Interviewer: What is the target, and where is the site?

Designer: It is a RidA family protein from Actinomycetes. Our binder, a nanobody, sits where a helix, neighbouring strands and loops meet. Every structure and binding effect here is computed, not measured.

Interviewer: The target sequence is: MSMWHLDPSDRVSSPAFSEGTAIEGATRLVMVGGQNGTDADGRISGDLAAQTVQALRNVLSVLALGAATADDVLKLTVYLTADADPSTAFRAASEVWGSRRTAVTVLKVAGFARHEALVEIEAFAAVHTPERKATS

The starting nanobody is: EVQLVESGGGLVQPGGSLRLSCAASDYRGRGFTMGWYRQAPGKGREFVAAIGYRGSADYADSVKGRFTISRDNSKNTVYLQMNSLRAEDTAVYYCAAGNAFVPDSAYWGQGTQVTVSS

Folding the sequences together gives this model.
Amino acid sequence: MSMWHLDPSDRVSSPAFSEGTAIEGATRLVMVGGQNGTDADGRISGDLAAQTVQALRNVLSVLALGAATADDVLKLTVYLTADADPSTAFRAASEVWGSRRTAVTVLKVAGFARHEALVEIEAFAAVHTPERKATS
Amino acid sequence: EVQLVESGGGLVQPGGSLRLSCAASDYRGRGFTMGWYRQAPGKGREFVAAIGYRGSADYADSVKGRFTISRDNSKNTVYLQMNSLRAEDTAVYYCAAGNAFVPDSAYWGQGTQVTVSS
């Protein structure tokens, strides 16, 4: 794997995320814009846990259009409404995301463009395809 | 206020095995990612393995194929099975619990010594 974790050895880390991620030789960058818990009909419904699961599934779907997977993600940014409980969102996220250690930013915000949204998630991924010489 | 208590460390010969345990109190179903870190004398603390609430596991490259992390949610306990131990595995092993969406909330145990020596 070409991605590695940037965790300073001189301070406390977390098993749930990395302080940073790095990649060498990426051949494709995939940026996923902010995803709400939007279903196929364009609706956002349910509580924070339900919206977080759907938002992450939407992130995975967009990654797939770029021929990337969750394993290619260098950075997640999670936006929550001020009253949202980050632990509830994380528990829900772990059902879709598993134990992947990526760089994470989590913010509390006053609100989203969609009134019903409790969470918004964006991602930055990079794919490493081994360099090869043309034979034709 | 999550408290983590490690056990199972000790002295073992190269090629041997040990099983570490980490009991968590006050877990309250928070869905923490649990993990193990280690620190050799004079070195920084390094990641060993992590396991998500639903059992998805991740490992440092230096331990893949030799170490296995598991959890028993009914006992609020995380285990590290260490096989094919080497001298470079000698360290204090720390249990940790974290939540990626609350980065400053990581909890740590006091550590258990593992010594691999002939």

Numbering runs sequentially along each chain, without an antibody scheme. Is the binder likely to gain or lose affinity with leucine in place of Gly31, arginine in place of Thr33 and tyrosine in place of Phe101?

Designer: Likely to lose a great deal. No reliable complex emerges. Binder Phe101, in CDR3, fills a hydrophobic target pocket including Val78, Phe90 and Val106. A hydroxyl may be unwelcome there, but either bulky CDR1 change could also be responsible.

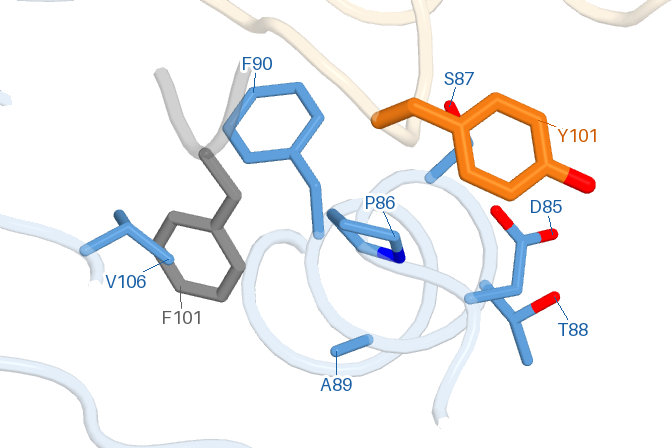
Tyrosine (orange) in place of Phe101 (gray), overlaid on the earlier pose, near target Pro86, Phe90 and Val106 (blue). These views use one predicted model apiece and draw its polar contacts as dashes; the text goes by what most predictions agree on, which may be fewer bonds.

Interviewer: Should I expect valine in place of Ala97 and tyrosine in place of Ala106 to alter binding?

Designer: Expect it to stay about the same. In CDR3, Tyr106 keeps alanine's contact with target Ser14 and reaches Val12, without evident benefit. Neither change is kept.

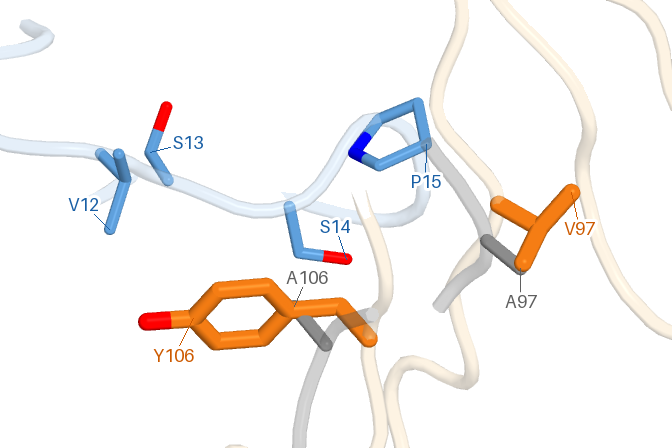
Tyrosine in place of Ala106 and valine in place of Ala97, beside target Val12 through Pro15.

Interviewer: Does aspartate in place of Gly31 disrupt association?

Designer: No, predicted association is essentially unaffected. A glancing CDR1 contact becomes a salt bridge to target Arg91, but binder Asn99 loses its hydrogen bond to target Ser87, perhaps offsetting it. Glycine stays.

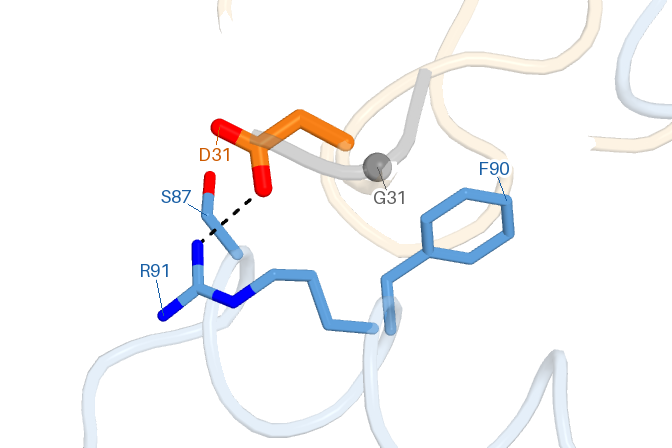
Aspartate in place of Gly31, near target Ser87, Phe90 and Arg91.

Interviewer: Describe the effect of valine in place of Ala97 alone.

Designer: Predicted affinity holds steady. Either side chain only grazes target Pro15, and alanine stays.

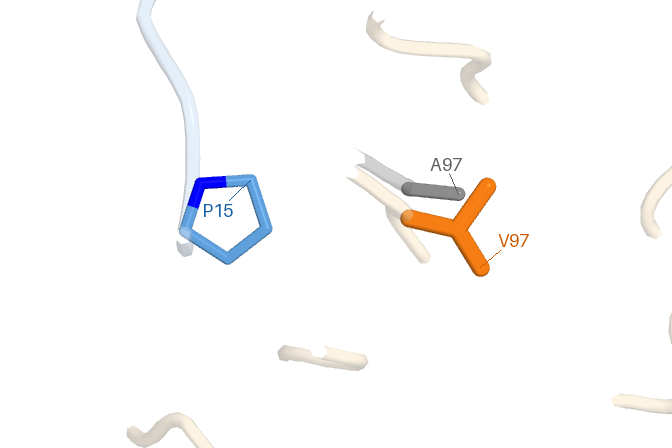
Valine in place of Ala97, beside target Pro15.

Interviewer: What do proline in place of Arg30 and arginine in place of Gly35 do to affinity?

Designer: They reduce it sharply in the prediction, leaving no trustworthy pose. The original residues only brush target Arg91 and Pro15, respectively. Proline may distort CDR1, or arginine may not fit glycine's space.

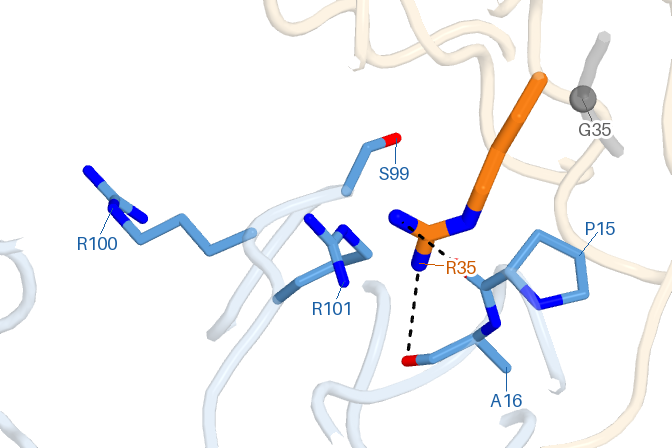
Arginine in place of Gly35, near target Pro15, Ala16 and Arg101.

Interviewer: Does threonine in place of Ser56 tighten or loosen the modelled complex?

Designer: Neither, so serine stays. Its hydrogen bonds from CDR2 to target Ser99 give way to a faint contact, suggesting they contribute little.

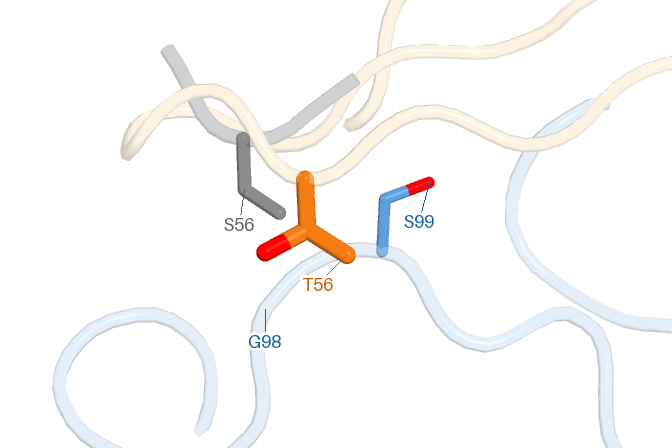
Threonine in place of Ser56, beside target Gly98 and Ser99.

Interviewer: Is affinity likely to rise or fall with lysine in place of Pro103?

Designer: Likely to rise, making this the best design so far. Like proline, lysine rests against target Phe17, but it also hydrogen-bonds to the backbone of target Val104. A long hydrocarbon stem with a polar tip seems to suit this spot, although binder Ser56 and Asn99 each lose a hydrogen bond.

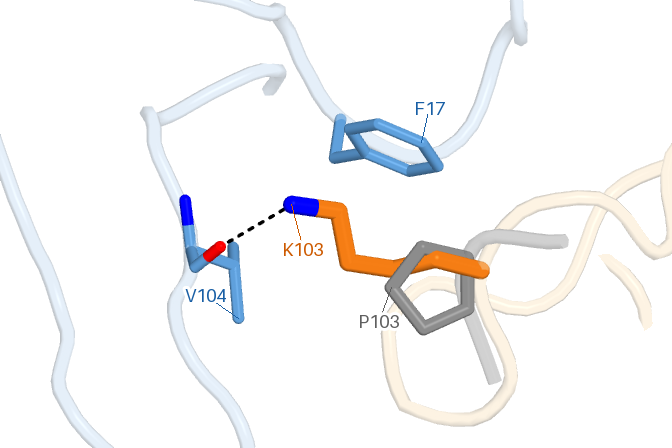
Lysine in place of Pro103, with target Phe17 and Val104.

Interviewer: Would tyrosine in place of Thr33, with leucine in place of both Gly35 and Phe101, leave binding intact?

Designer: No, predicted binding becomes far worse, with no convincing pose. Larger residues might crowd the target's Pro15 loop, where threonine and glycine sit, or leucine might underfill phenylalanine's pocket. This candidate cannot separate those possibilities.

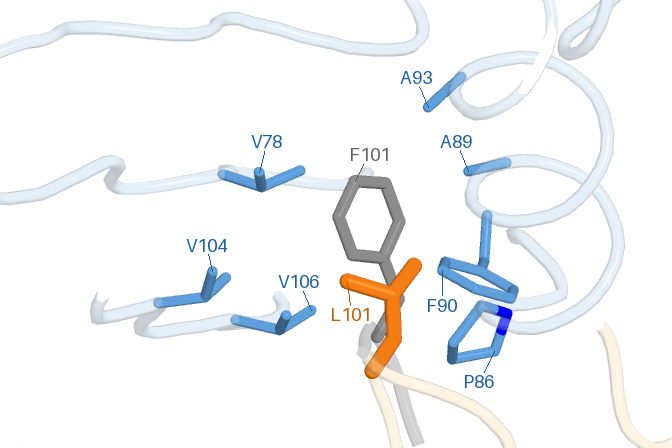
Leucine in place of Phe101, near target Val78, Phe90 and Val106.

Interviewer: Does tryptophan in place of Phe101 disrupt association?

Designer: No, modelled association is about the same. The larger ring retains much of the target pocket, giving up Pro86 and Val104 while reaching Thr52. The pocket apparently tolerates another large aromatic, but phenylalanine stays.

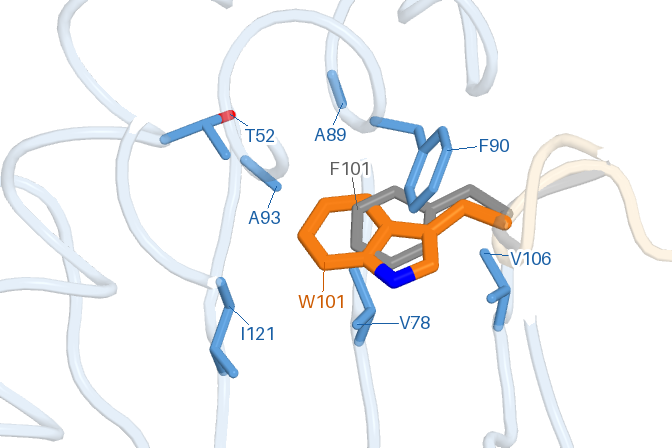
Tryptophan in place of Phe101, among target Thr52, Val78, Phe90 and Val106.

Interviewer: Describe what happens with histidine in place of Thr33, phenylalanine in place of Val102 and isoleucine in place of Ala106.

Designer: Predicted affinity falls. Histidine trades target Pro15 for Phe90 and a hydrogen bond to Ser94, while isoleucine adds target Val12. However, phenylalanine loses valine's close fit against target Pro86 and Ser87, and binder Tyr37 loses its packing with target Pro15. Those losses may outweigh the gains.

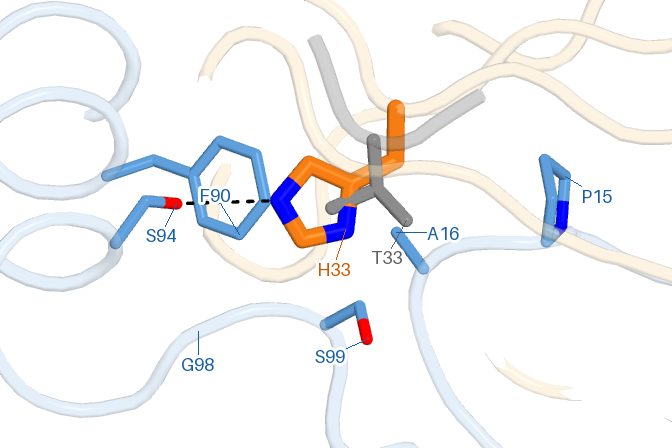
Histidine in place of Thr33, near target Pro15, Ala16, Phe90 and Ser94.

Interviewer: What do lysine in place of Ala100 and leucine in place of Phe101 do to affinity?

Designer: They greatly reduce predicted affinity, and the binder finds no dependable placement. Its Ala100 lies against target Ala16, Phe17 and Phe90, where burying a charge could be costly. Losing the neighbouring aromatic ring could also matter.

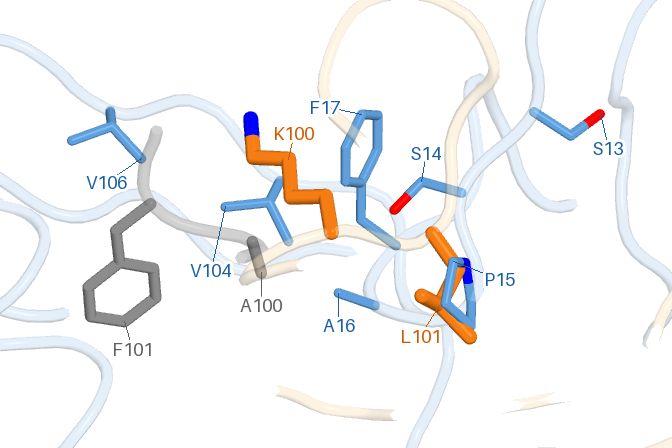
Lysine in place of Ala100 and leucine in place of Phe101, overlaid on the earlier pose, near target Ala16, Phe17 and Val104.

Interviewer: Does valine in place of Ala50, with alanine in place of both Gly98 and Asn99, tighten or loosen the modelled complex?

Designer: It loosens it. Binder Val50 and Ala98 now press on target Pro15, and binder residue 99 shifts from target Phe90 to Arg91. New hydrogen bonds appear, but binder Ala100 loses target Ala16 and Phe17. The added bulk may displace the loops from their seating.

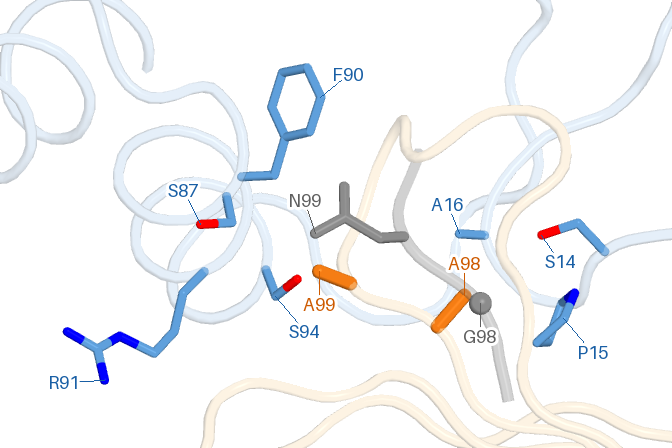
Alanine in place of Gly98 and Asn99, near target Pro15, Phe90 and Arg91.

Interviewer: Is a candidate with isoleucine in place of Thr33 and asparagine in place of Asp58 likely to gain or lose affinity?

Designer: Likely to gain, and both changes join Lys103 in the best design so far. Isoleucine, branched like threonine but nonpolar, keeps target Pro15 and Ala16 and adds Phe90 and Ser99. Asparagine hydrogen-bonds to the side chain and backbone of target Ser99, which aspartate only skims. Either change, or both, could explain the gain.

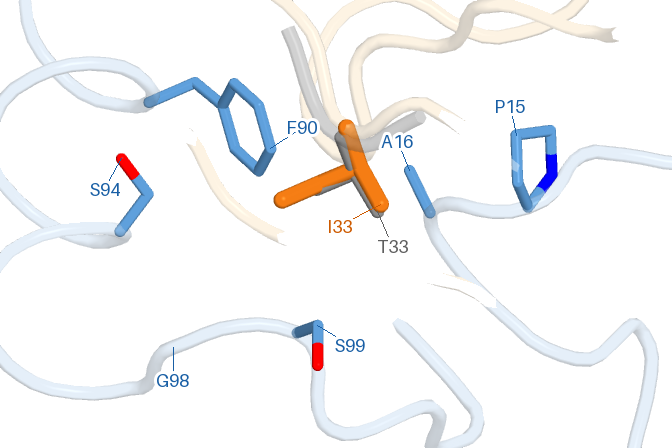
Isoleucine in place of Thr33, with target Pro15, Ala16, Phe90 and Ser99.

Interviewer: Should I expect aspartate in place of Gly31, methionine in place of Ala100 and leucine in place of Ala106 to alter binding?

Designer: Yes, for the better in the prediction, and all three are kept. Methionine exchanges target Ala16 and Phe17 for Trp97 and Val104 while retaining Phe90, plausible company for a flexible hydrophobic chain. Leucine extends from target Ser14 across Val12 and Ser13. Aspartate again forms the salt bridge to target Arg91, which brings no gain alone in the starting design. No single change can take the credit.

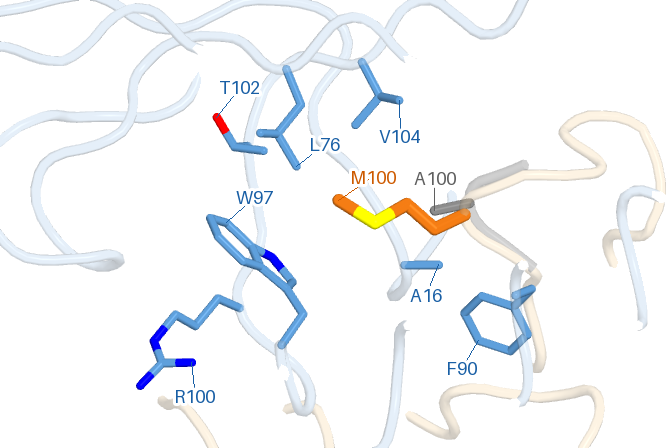
Methionine in place of Ala100, among target Phe90, Trp97 and Val104.

Interviewer: Do phenylalanine in place of Gly98, serine in place of Asn99 and isoleucine in place of Val102 disrupt association?

Designer: Yes, predicted association suffers severely, with no credible pose. Glycine lies beside target Ser14 through Ala16, where a ring may not fit. The other changes could disturb packing against target Phe90 and Pro86.

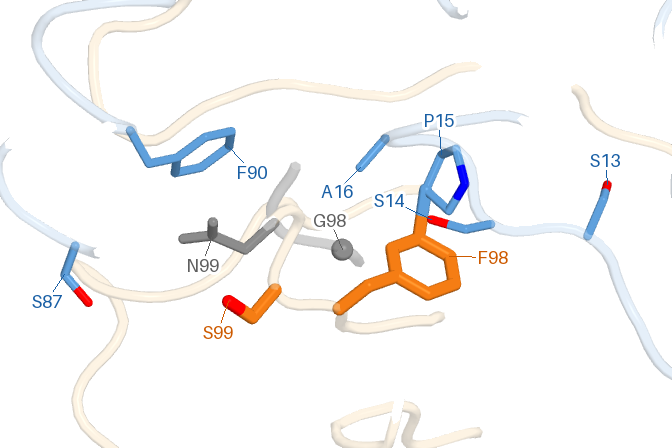
Phenylalanine in place of Gly98 and serine in place of Asn99, near target Pro15, Ser87 and Phe90.

Interviewer: Which design is best overall?

Designer: The one carrying Asp31, Ile33, Asn58, Met100, Lys103 and Leu106. It is predicted to be far better than the start, with a confidently modelled interface. Its sequence is: EVQLVESGGGLVQPGGSLRLSCAASDYRGRDFIMGWYRQAPGKGREFVAAIGYRGSANYADSVKGRFTISRDNSKNTVYLQMNSLRAEDTAVYYCAAGNMFVKDSLYWGQGTQVTVSS

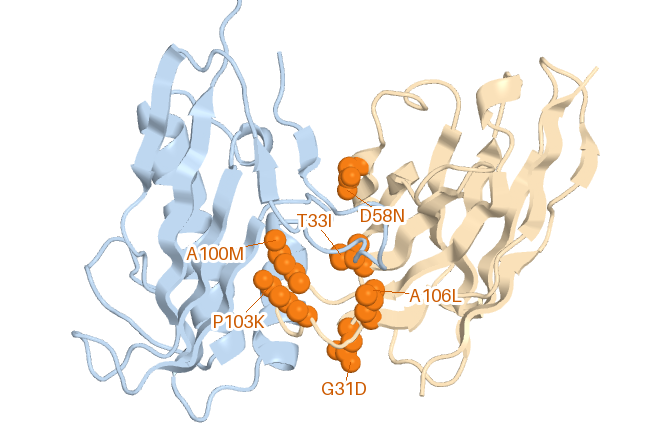
The final complex, with the target pale blue, the binder pale orange and side chains that differ from the start as orange spheres.

Interviewer: So what does this target want from a binder?

Designer: The predictions favor a hydrophobic CDR3 core around target Phe90: phenylalanine or tryptophan at binder position 101, with lysine at 103 reaching the target's strand backbone. As groups, they favor isoleucine at binder position 33 with hydrogen-bonding asparagine at 58, and nonpolar methionine at 100 and leucine at 106 with aspartate at 31. The binder's framework Tyr37 and Trp108 lie along the target's loop from Val12 to Pro15.

They disfavor the combinations that enlarge binder Gly35 or Gly98, put a charge at 33 or 100, or place leucine or tyrosine at 101, though none of those changes is isolated. An extra contact is not enough by itself; it seems to help only while the hydrophobic core and the fit around target Pro15 are preserved.